Client: Which surface of the target does the starting nanobody cover?

Consultant: The target is a DUF3168 domain-containing protein from Aeromonas. The nanobody sits on two helices and a neighbouring strand. Thr9, Thr12 and Cys13 lie on the first helix, with Tyr14 and Ser15 in the loop after it. Ile70, Lys73, Arg76 and Leu77 lie on the second, and Val81, Ile83 and Val85 on the strand. It is a largely greasy surface edged with positive charge. Nothing here has been measured in a lab: the structures are computed, and each effect is called from a structure prediction model's own score of the interface.

Client: Here are the two sequences, numbered sequentially along each chain.
Target: MIEAAIIKTIKTCYSNAYLGFLPEGTSNGVVVSVLSTRALPLLKRTELRRRDAIINLKIFGASVIEAKDIQHKLMRLFDGVKIDVDARGYRYEMVINVVNANDMFLGTDKFSQLDISVIYYEYPII
Starting nanobody, the first parent: QVQLQESGGGLVAAGGSLRLSCAASGNIDKVPTTGWYRQAPGKERELVASITLLGETDYADSVKGRFTISRDNAKNTVYLAMASLKPEDTAVYYCAAVSLEGKSFYLSDIDGVAYWGQGTQVTVSS

Predicted structure:
């Protein structure tokens, strides 16, 4: 699950990374969810596992400044990075790019956001 | 490429204080964690303290409560404030960093450290 690889990557510098929603009783952290997954053109059998995902990061900080600071640091950390990560029994070979950044400070939930493009291969760990 | 430059080492009496600085230059955006190793004569390098891009810290048990690691993002500089110094703290102190594009994401994995400084000598006299 590609979200697990992204969460593990965020946790190299920020421990409060979660899948789908903030845990009950938690008000701060980065929430990771998949917005879309696209199949890339199939050219050869080895490319059948190649995927392109758009992943959303919702960033909840103790303040607007903290949320924006986290957003900017993660944006610079992820943009243009090529990394390999093992998560939940799979190896992920990923190329990550930042494709959108915005904020939602008007409403009940206040957060900054970052959308990343992830082109990846997923291999079972033997 | 990242270059790390240490400063602030020297001779100090037992019970005294020093502050080490590590100035980073180059493409530091992919560096999730920076920290300090030390090497006493005839001993292996050991991790002393680490700080992540988002400010999360960790310390060796031998220095907890006496050393404080911090960072100044505007200056791309990591500091090690050393207090209550003991003769056992005498060592060469090395700034060290990992890269998301390197062999390891964890500063505790010495073989995975992507960047090393030249080292600065700290000598604590009895």
């Amino acid at each position: 699950m590609i979200e697990a690889a992204i969460i593990k990557t965020i946790k190299t510098c920020y421990s409060n990374a979660y899948l789908g929603f903030l845990p009950e009783g938690t008000s701060n952290g980065v929430v990771v969810s998949v917005l879309s997954t696209r199949a890339l053109p199939l050219l050869k059998r080895t490319e059948l596992r190649r995927r392109d995902a758009i992943i959303n990061l919702k960033i909840f900080g103790a303040s607007v400044i903290e949320a924006k600071d986290i957003q900017h640091k993660l944006m610079r950390l992820f943009d243009g990075v090529k990394i390999d990560v093992d998560a939940r029994g799979y190896r992920y070979e990923m190329v990550i790019n930042v494709v959108n950044a915005n904020d939602m400070f008007l409403g009940t939930d206040k957060f900054s956001q970052l959308d990343i493009s992830v082109i990846y291969y997923e291999y079972p760990i033997i | 490429q990242v270059q790390l430059q240490e400063s602030g080492g020297g001779l100090v009496a037992a019970g005294g204080s020093l502050r080490l600085s590590c100035a980073a230059s180059g493409n530091i955006d992919k560096v999730p964690t920076t920290g300090w190793y030390r090497q006493a004569p005839g001993k292996e390098r050991e991790l002393v303290a680490s700080i992540t891009l988002l400010g999360e810290t960790d310390y060796a048990d031998s220095v907890k409560g006496r050393f404080t690691i911090s960072r100044d993002n505007a200056k791309n500089t990591v500091y090690l404030a050393m207090a209550s110094l003991k003769p056992e703290d005498t060592a060469v102190y090395y700034c060290a960093a990992v890269s998301l594009e390197g062999k390891s994401f964890y500063l505790s994995d010495i073989d995975g450290v992507a960047y090393w400084g030249q080292g600065t000598q700290v000598t604590v006299s009895s």

Client: If you can, please tell me: with the p.Leu54Phe and p.Lys103Arg variant, does the binder become less sticky toward the target?

Consultant: No, it is predicted to become stickier, so both substitutions enter the parent. Residue 54 is in CDR2, where the binder's Leu54 packs on target Cys13, Tyr14, Ile70 and Lys73. Phe54 keeps those contacts and adds Leu74 and Leu77. Residue 103, in CDR3, has no steady target contact before or after. The larger aromatic ring probably covers more of the greasy surface, though the pair was tested together. One cost is that binder Thr33 loses its side-chain hydrogen bond to the backbone of target Thr12.

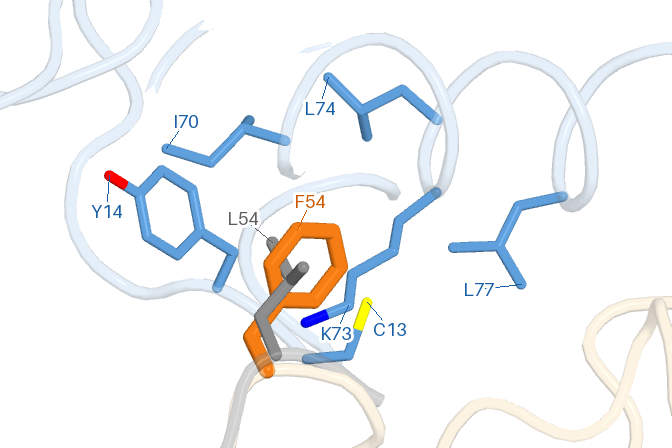
p.Leu54Phe, with the old side chain in gray, the new one in orange and target residues Cys13, Tyr14, Ile70, Lys73, Leu74 and Leu77 in blue. Here and below, any dashes link polar atoms that lie close in one sampled model; the text goes by what most predictions agree on, which may be fewer bonds.

Client: I'm tempted to drop p.Phe54Trp with p.Leu100Ile from the panel. Would that mean missing a better binder?

Consultant: No, drop it; predicted binding declines sharply. In the parent, Phe54 spans Cys13 to Leu77, and Leu100 in CDR3 packs on target Leu77 and Ile83. The model finds no dependable placement for the variant, so there are no new contacts to read. Trp54 may be too bulky for the space Phe54 fills, but the pairing leaves the blame open.

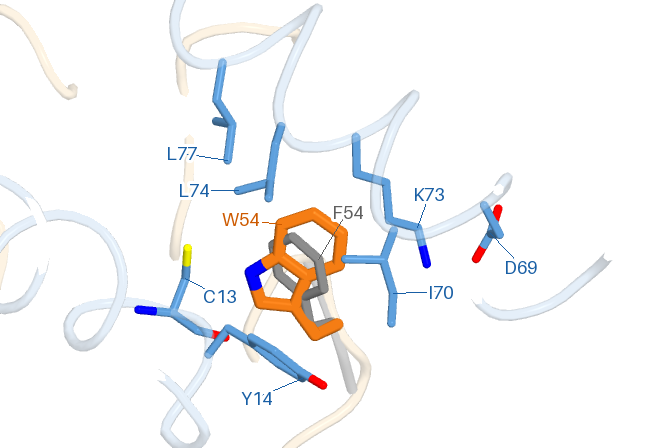
p.Phe54Trp laid onto the earlier design's pose, near target Cys13, Tyr14, Asp69, Ile70, Lys73, Leu74 and Leu77.

Client: In a hypothetical where the parent acquires p.Gly102Asn, which direction would binding move?

Consultant: Probably nowhere; the prediction stays flat, and the parent keeps Gly102. This CDR3 glycine has no steady target contact in the parent, and Asn102 only grazes target Asp84. So slight a touch plausibly changes little.

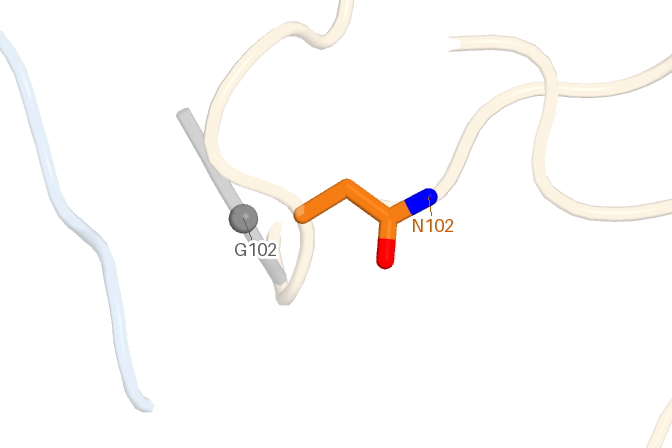
p.Gly102Asn in CDR3, with no target residue close enough to be drawn.

Client: Any binding benefit from p.Asp29Glu plus p.Glu56Ser?

Consultant: None. It's a large predicted liability. The parent's Asp29, in CDR1, forms a salt bridge with target Arg76. Its Glu56, in CDR2, packs on Tyr14 and Ser15 and hydrogen-bonds to both the backbone and side chain of Ser15. The variant has no trustworthy pose, so the contacts can't say which change hurts. Glu29 keeps the negative charge, while Ser56 is shorter and uncharged, which makes position 56 the likelier suspect.

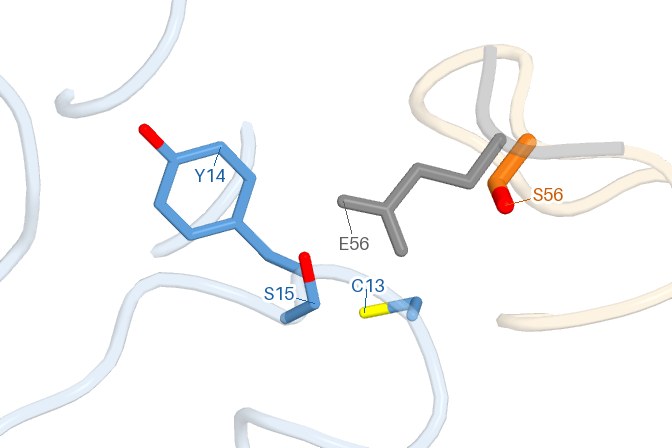
p.Glu56Ser beside target Cys13, Tyr14 and Ser15.

Client: With the p.Pro32Arg and p.Phe54His variant, does the binder become less sticky?

Consultant: Yes, much less sticky, by prediction. Pro32, in CDR1, packs on target Cys13 in the parent, and Phe54 makes its broad greasy contact. Neither replacement can be placed with confidence. His54 is smaller and more polar than phenylalanine, and Arg32 brings a positive charge towards a surface that already holds Lys73 and Arg76. Either could contribute; the test doesn't separate them.

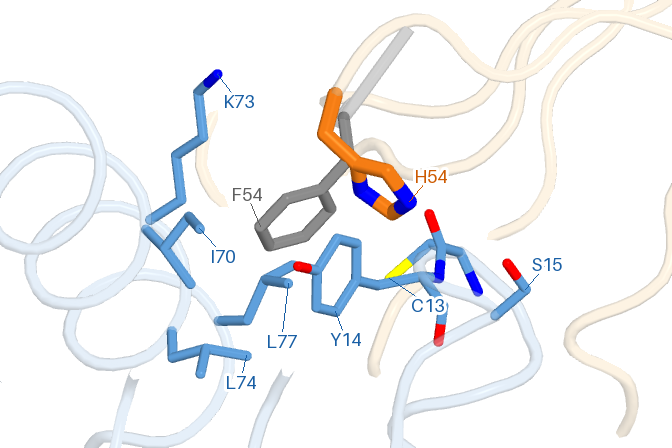
p.Phe54His laid onto the earlier design's pose, near target Cys13, Tyr14, Ser15, Ile70, Lys73, Leu74 and Leu77.

Client: I'm tempted to drop p.Thr33Val with p.Thr52Leu. Would I miss a better binder?

Consultant: No, leave it out; a steep fall in binding is predicted. In the parent, Thr52 in CDR2 packs on target Cys13, and its side chain hydrogen-bonds to the Cys13 backbone. Leu52 keeps the packing but cannot make that bond. Val33, in CDR1, brushes Thr12 much as Thr33 did. Losing the polar group at 52 is a plausible cause, though Glu56 also loses its packing on Tyr14.

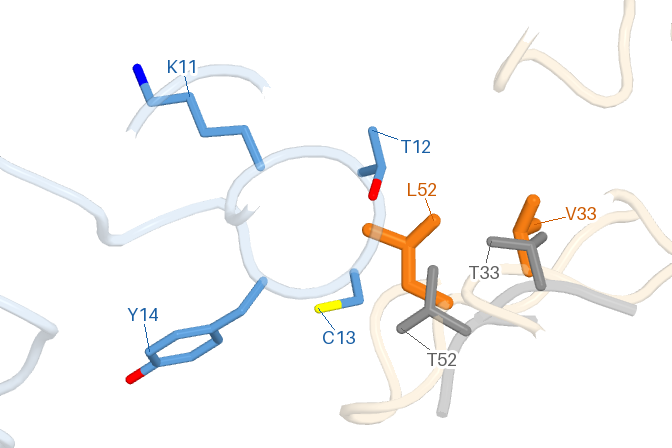
p.Thr52Leu and p.Thr33Val near target Lys11, Thr12, Cys13 and Tyr14.

Client: If the parent acquires p.Asp29Asn and p.Glu56Phe, which direction would binding move?

Consultant: Downward, most likely, and by a lot. Asn29 has no charge to offer Arg76, and Phe56 cannot replace the hydrogen bonds Glu56 makes to Ser15. Those are reasonable suspicions rather than observed losses, since the variant's pose is unreliable and the two changes come together.

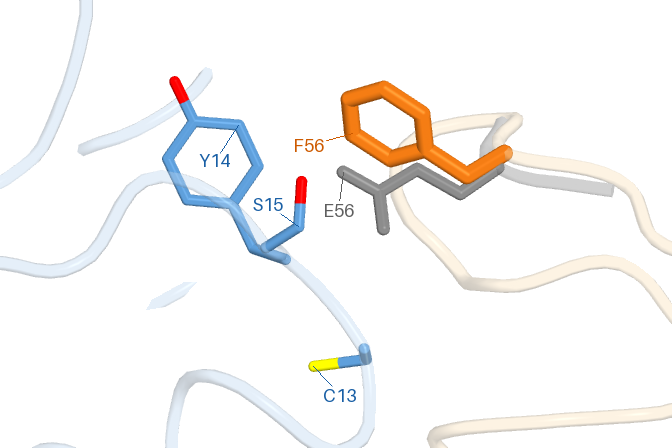
p.Glu56Phe laid onto the earlier design's pose, beside target Cys13, Tyr14 and Ser15.

Client: Any binding benefit from p.Asp29Phe with p.Glu56Pro?

Consultant: No benefit; the model expects serious harm. The same two parental anchors are replaced, the salt bridge to Arg76 and the hydrogen bonds to Ser15. Neither new side chain carries a charge or a group suited to those bonds. Again no reliable pose emerges, so the shares of blame stay unknown.

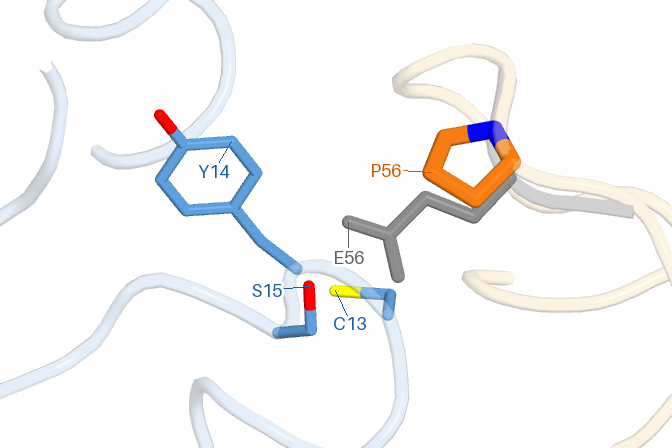
p.Glu56Pro laid onto the earlier design's pose, beside target Cys13, Tyr14 and Ser15.

Client: With the p.Val31Ile and p.Ser104Pro variant, is the binder less sticky?

Consultant: No, stickier, according to the prediction, and both substitutions join the parent. The contacts explain little of it. Ile31, in CDR1, merely grazes target Leu77, where Val31 had no steady contact, and residue 104, in CDR3, touches nothing steadily before or after. Next door, the Lys30 side chain gains a hydrogen bond to the Leu77 backbone. Proline may stiffen the CDR3 loop, but that is only a possibility.

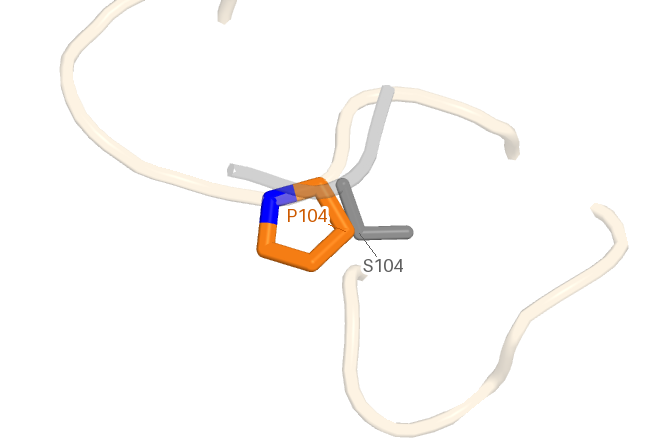
p.Ser104Pro in CDR3, with no target residue close enough to be drawn.

Client: I'm tempted to drop p.Leu53His from the panel. Would that lose a better binder?

Consultant: No, drop it; predicted binding falls heavily. Leu53, in CDR2, packs on target Lys73 and Leu77, and its backbone hydrogen-bonds to Lys73. His53 still packs on both residues, but the backbone bond is gone, and Tyr106 in CDR3 loses its packing on Thr12. A more polar ring probably suits this greasy spot less well than leucine.

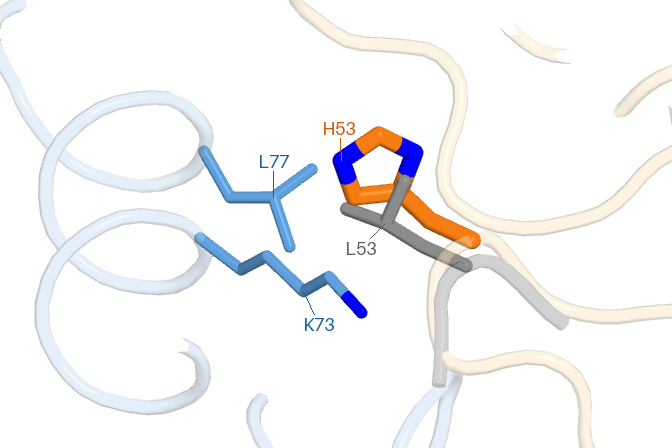
p.Leu53His beside target Lys73 and Leu77.

Client: Suppose the parent acquires p.Pro32Thr. Which way would binding move?

Consultant: Upward, most likely, so Thr32 is carried forward. Pro32 packs on target Cys13 alone; Thr32 packs on Cys13 and Leu77. Pro104 also gains packing on Thr9. The added contact with Leu77, perhaps through threonine's methyl group, is a reasonable explanation.

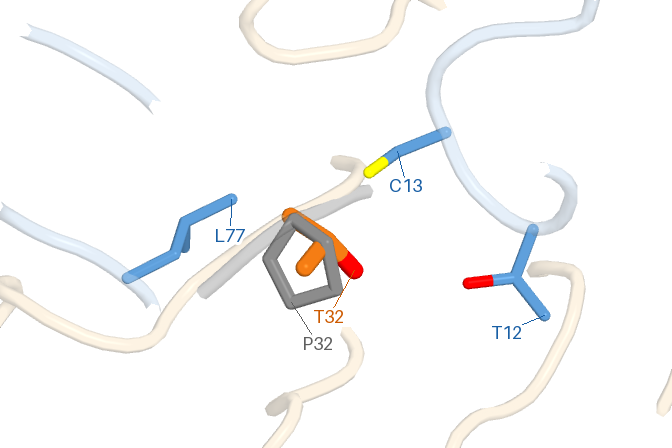
p.Pro32Thr near target Thr12, Cys13 and Leu77.

Client: Any binding benefit from p.Glu56Gly?

Consultant: None; it is predicted to be a severe liability. This time position 56 changes alone. Glycine has no side chain, so the packing on Tyr14 and Ser15 and the hydrogen bonds to Ser15 all disappear. Pro104 also loses its packing on Thr9. The missing polar anchor is the likely reason.

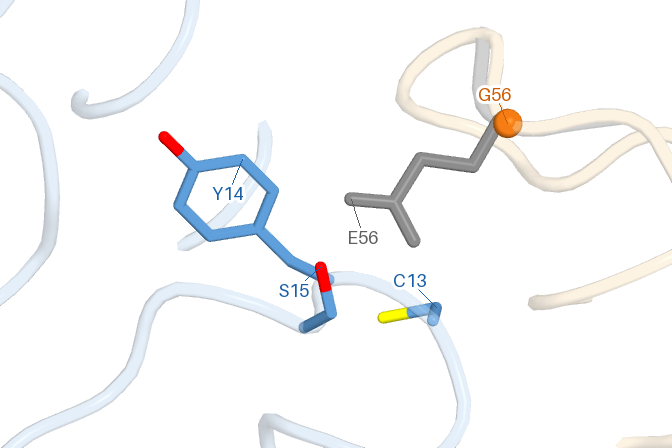
p.Glu56Gly beside target Cys13, Tyr14 and Ser15.

Client: And p.Asp29Glu by itself: does the binder become less sticky?

Consultant: No, about equally sticky, as modelled; the parent keeps Asp29. Here Asp29 packs on target Arg76 and hydrogen-bonds to it through its own backbone. Glu29 keeps the backbone bond but not the steady packing. The retained negative charge near Arg76 may be why little changes.

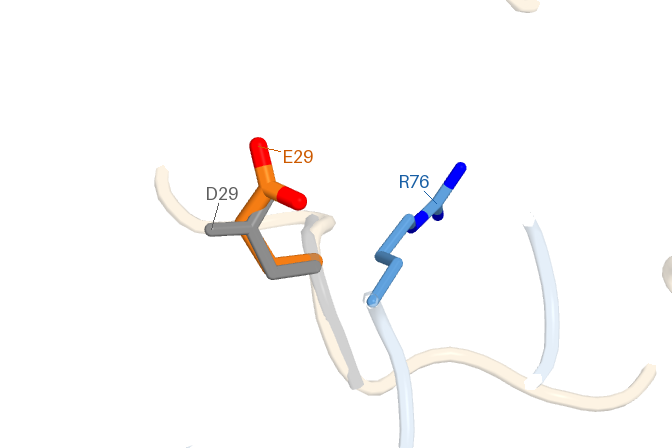
p.Asp29Glu beside target Arg76.

Client: I'm tempted to drop p.Phe54Leu. Does that mean missing a better binder?

Consultant: No, it can go; the model expects much weaker binding. Leu54 still reaches Cys13, Tyr14, Ile70 and Lys73, but loses Leu74 and Leu77. Elsewhere, Thr32 lets go of Cys13, Pro104 of Thr9, and Glu101 of its hydrogen bond to the Lys82 backbone. With only this residue changed, the smaller side chain is the probable root of the loss.

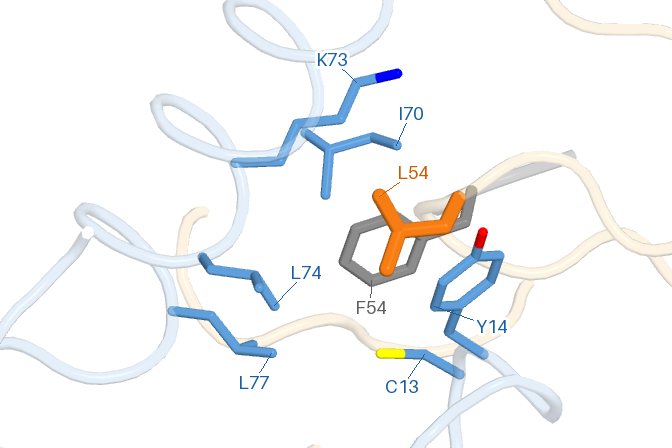
p.Phe54Leu near target Cys13, Tyr14, Ile70, Lys73, Leu74 and Leu77.

Client: If the parent acquires p.Gly102Tyr, where does binding go?

Consultant: Downward, most likely, though less steeply than with Leu54. In the current parent, the Gly102 backbone hydrogen-bonds with the backbones of target Lys82 and Asp84. Tyr102 has no steady contact, and neighbouring Glu101 loses both its packing on Val81 and its bond to the Lys82 backbone. A bulky side chain probably disturbs this close backbone pairing.

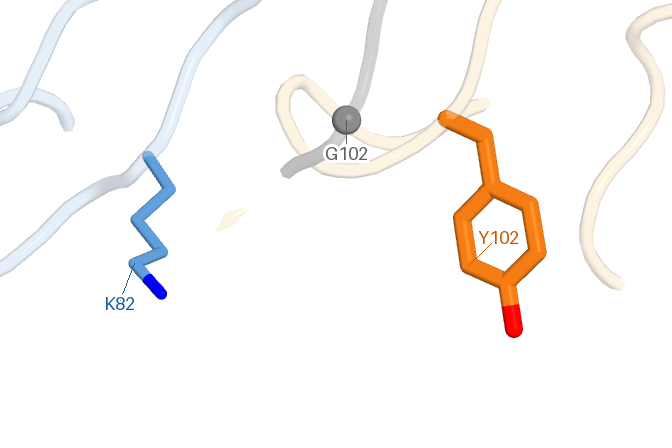
p.Gly102Tyr beside target Lys82.

Client: Any binding benefit from p.Ile31Asn with p.Leu53Met?

Consultant: No; a large predicted loss instead. Ile31 only skims Arg76 and Leu77 in the parent, whereas Leu53 packs on Lys73, Arg76 and Leu77 and bonds to Lys73 through its backbone. The variant gives no dependable pose. Asn31 is polar beside a greasy patch, which may hurt, but Met53 can't be cleared.

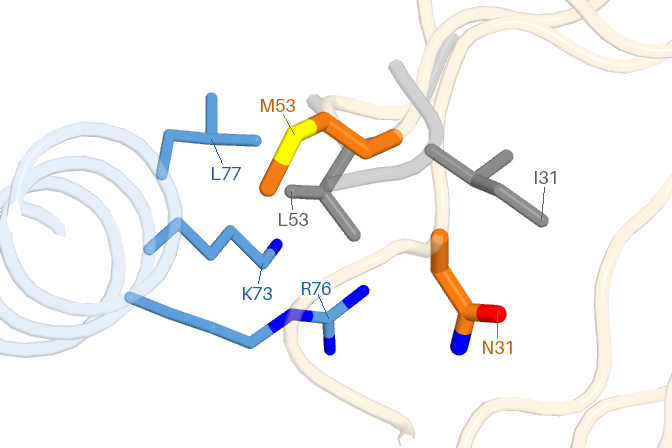
p.Leu53Met and p.Ile31Asn laid onto the earlier design's pose, near target Lys73, Arg76 and Leu77.

Client: With the p.Lys30His and p.Pro104Asp variant, does the binder become less sticky?

Consultant: Yes, less sticky, on the model's reckoning. The Lys30 side chain hydrogen-bonds to the backbones of Arg76, Leu77 and Asp79; His30 keeps only the Asp79 bond, along with the packing on Leu77 and Val81. Pro104 packs on Thr9, Thr12, Ile83 and Val85, and Asp104 holds none of them. Phe105 picks up Thr12, Ile83 and Val85, evidently without full compensation. A charged residue is a poor match for that mostly greasy contact, but both changes may contribute.

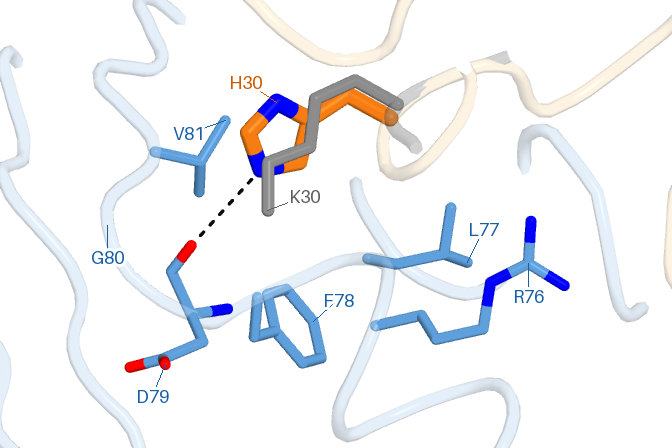
p.Lys30His near target Arg76, Leu77, Phe78, Asp79, Gly80 and Val81.

Client: I'm tempted to drop p.Thr32Ser with p.Leu100Met. Would I miss a better binder?

Consultant: No, drop it; binding is predicted to decline sharply. Thr32 packs on Cys13 and Leu77, and Leu100 on Thr9, Leu77, Phe78 and Ile83. Serine lacks threonine's methyl group, and methionine is more flexible than leucine, so either could weaken the packing. Without a reliable pose, the contacts can't decide.

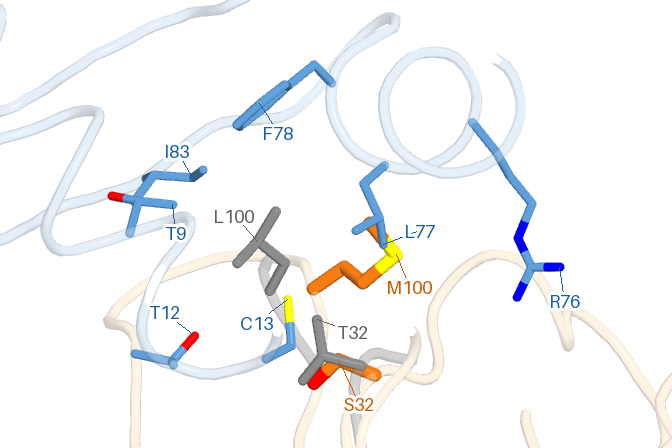
p.Leu100Met and p.Thr32Ser laid onto the earlier design's pose, near target Thr9, Thr12, Cys13, Arg76, Leu77, Phe78 and Ile83.

Client: Which design stands best at the end?

Consultant: The parent carrying p.Val31Ile, p.Pro32Thr, p.Leu54Phe, p.Lys103Arg and p.Ser104Pro. It is predicted to bind far better than the starting nanobody, with a confidently modelled interface.
Final nanobody: QVQLQESGGGLVAAGGSLRLSCAASGNIDKITTTGWYRQAPGKERELVASITLFGETDYADSVKGRFTISRDNAKNTVYLAMASLKPEDTAVYYCAAVSLEGRPFYLSDIDGVAYWGQGTQVTVSS

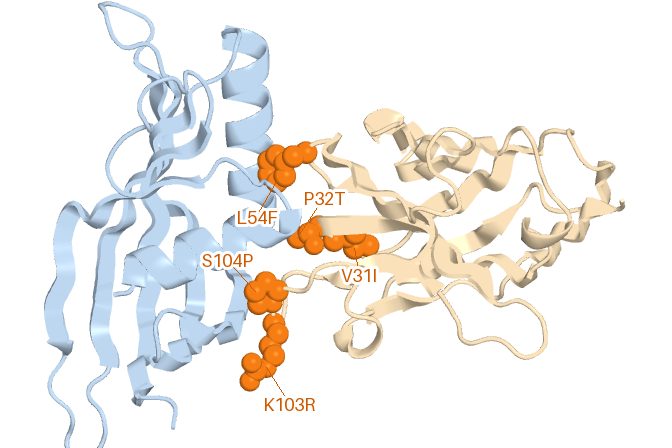
The whole final complex, with the target in pale blue, the binder in pale orange and the side chains that differ from the start as orange spheres.

Client: So what does this target want from a binder?

Consultant: The predictions favor a large, greasy aromatic at 54, lying across Cys13, Tyr14, Ile70, Lys73, Leu74 and Leu77. Phenylalanine beats leucine there; tryptophan and histidine failed only alongside other changes. They also favor leucine at 53, where histidine alone does badly, and at 100, where isoleucine and methionine were tried only in losing pairs.

At 56, keep glutamate for Tyr14 and Ser15. Glycine alone is costly, and serine, phenylalanine and proline all sat in losing pairs. Near Arg76, an acidic residue at 29 looks suitable, with aspartate and glutamate about equal.

Threonine at 32 improves on proline. Threonine at 52 and lysine at 30 offer side-chain hydrogen bonds to the target's backbone, and proline at 104 comes to pack on Thr9, Thr12, Ile83 and Val85; the evidence for these three comes from paired changes. At 102, keep glycine: asparagine was neutral in an earlier parent, but tyrosine was harmful in a later one.

Avoid, then, shrinking the aromatic at 54, removing the glutamate at 56, or crowding the CDR3 backbone at 102. What arginine at 103 contributes by itself remains unresolved.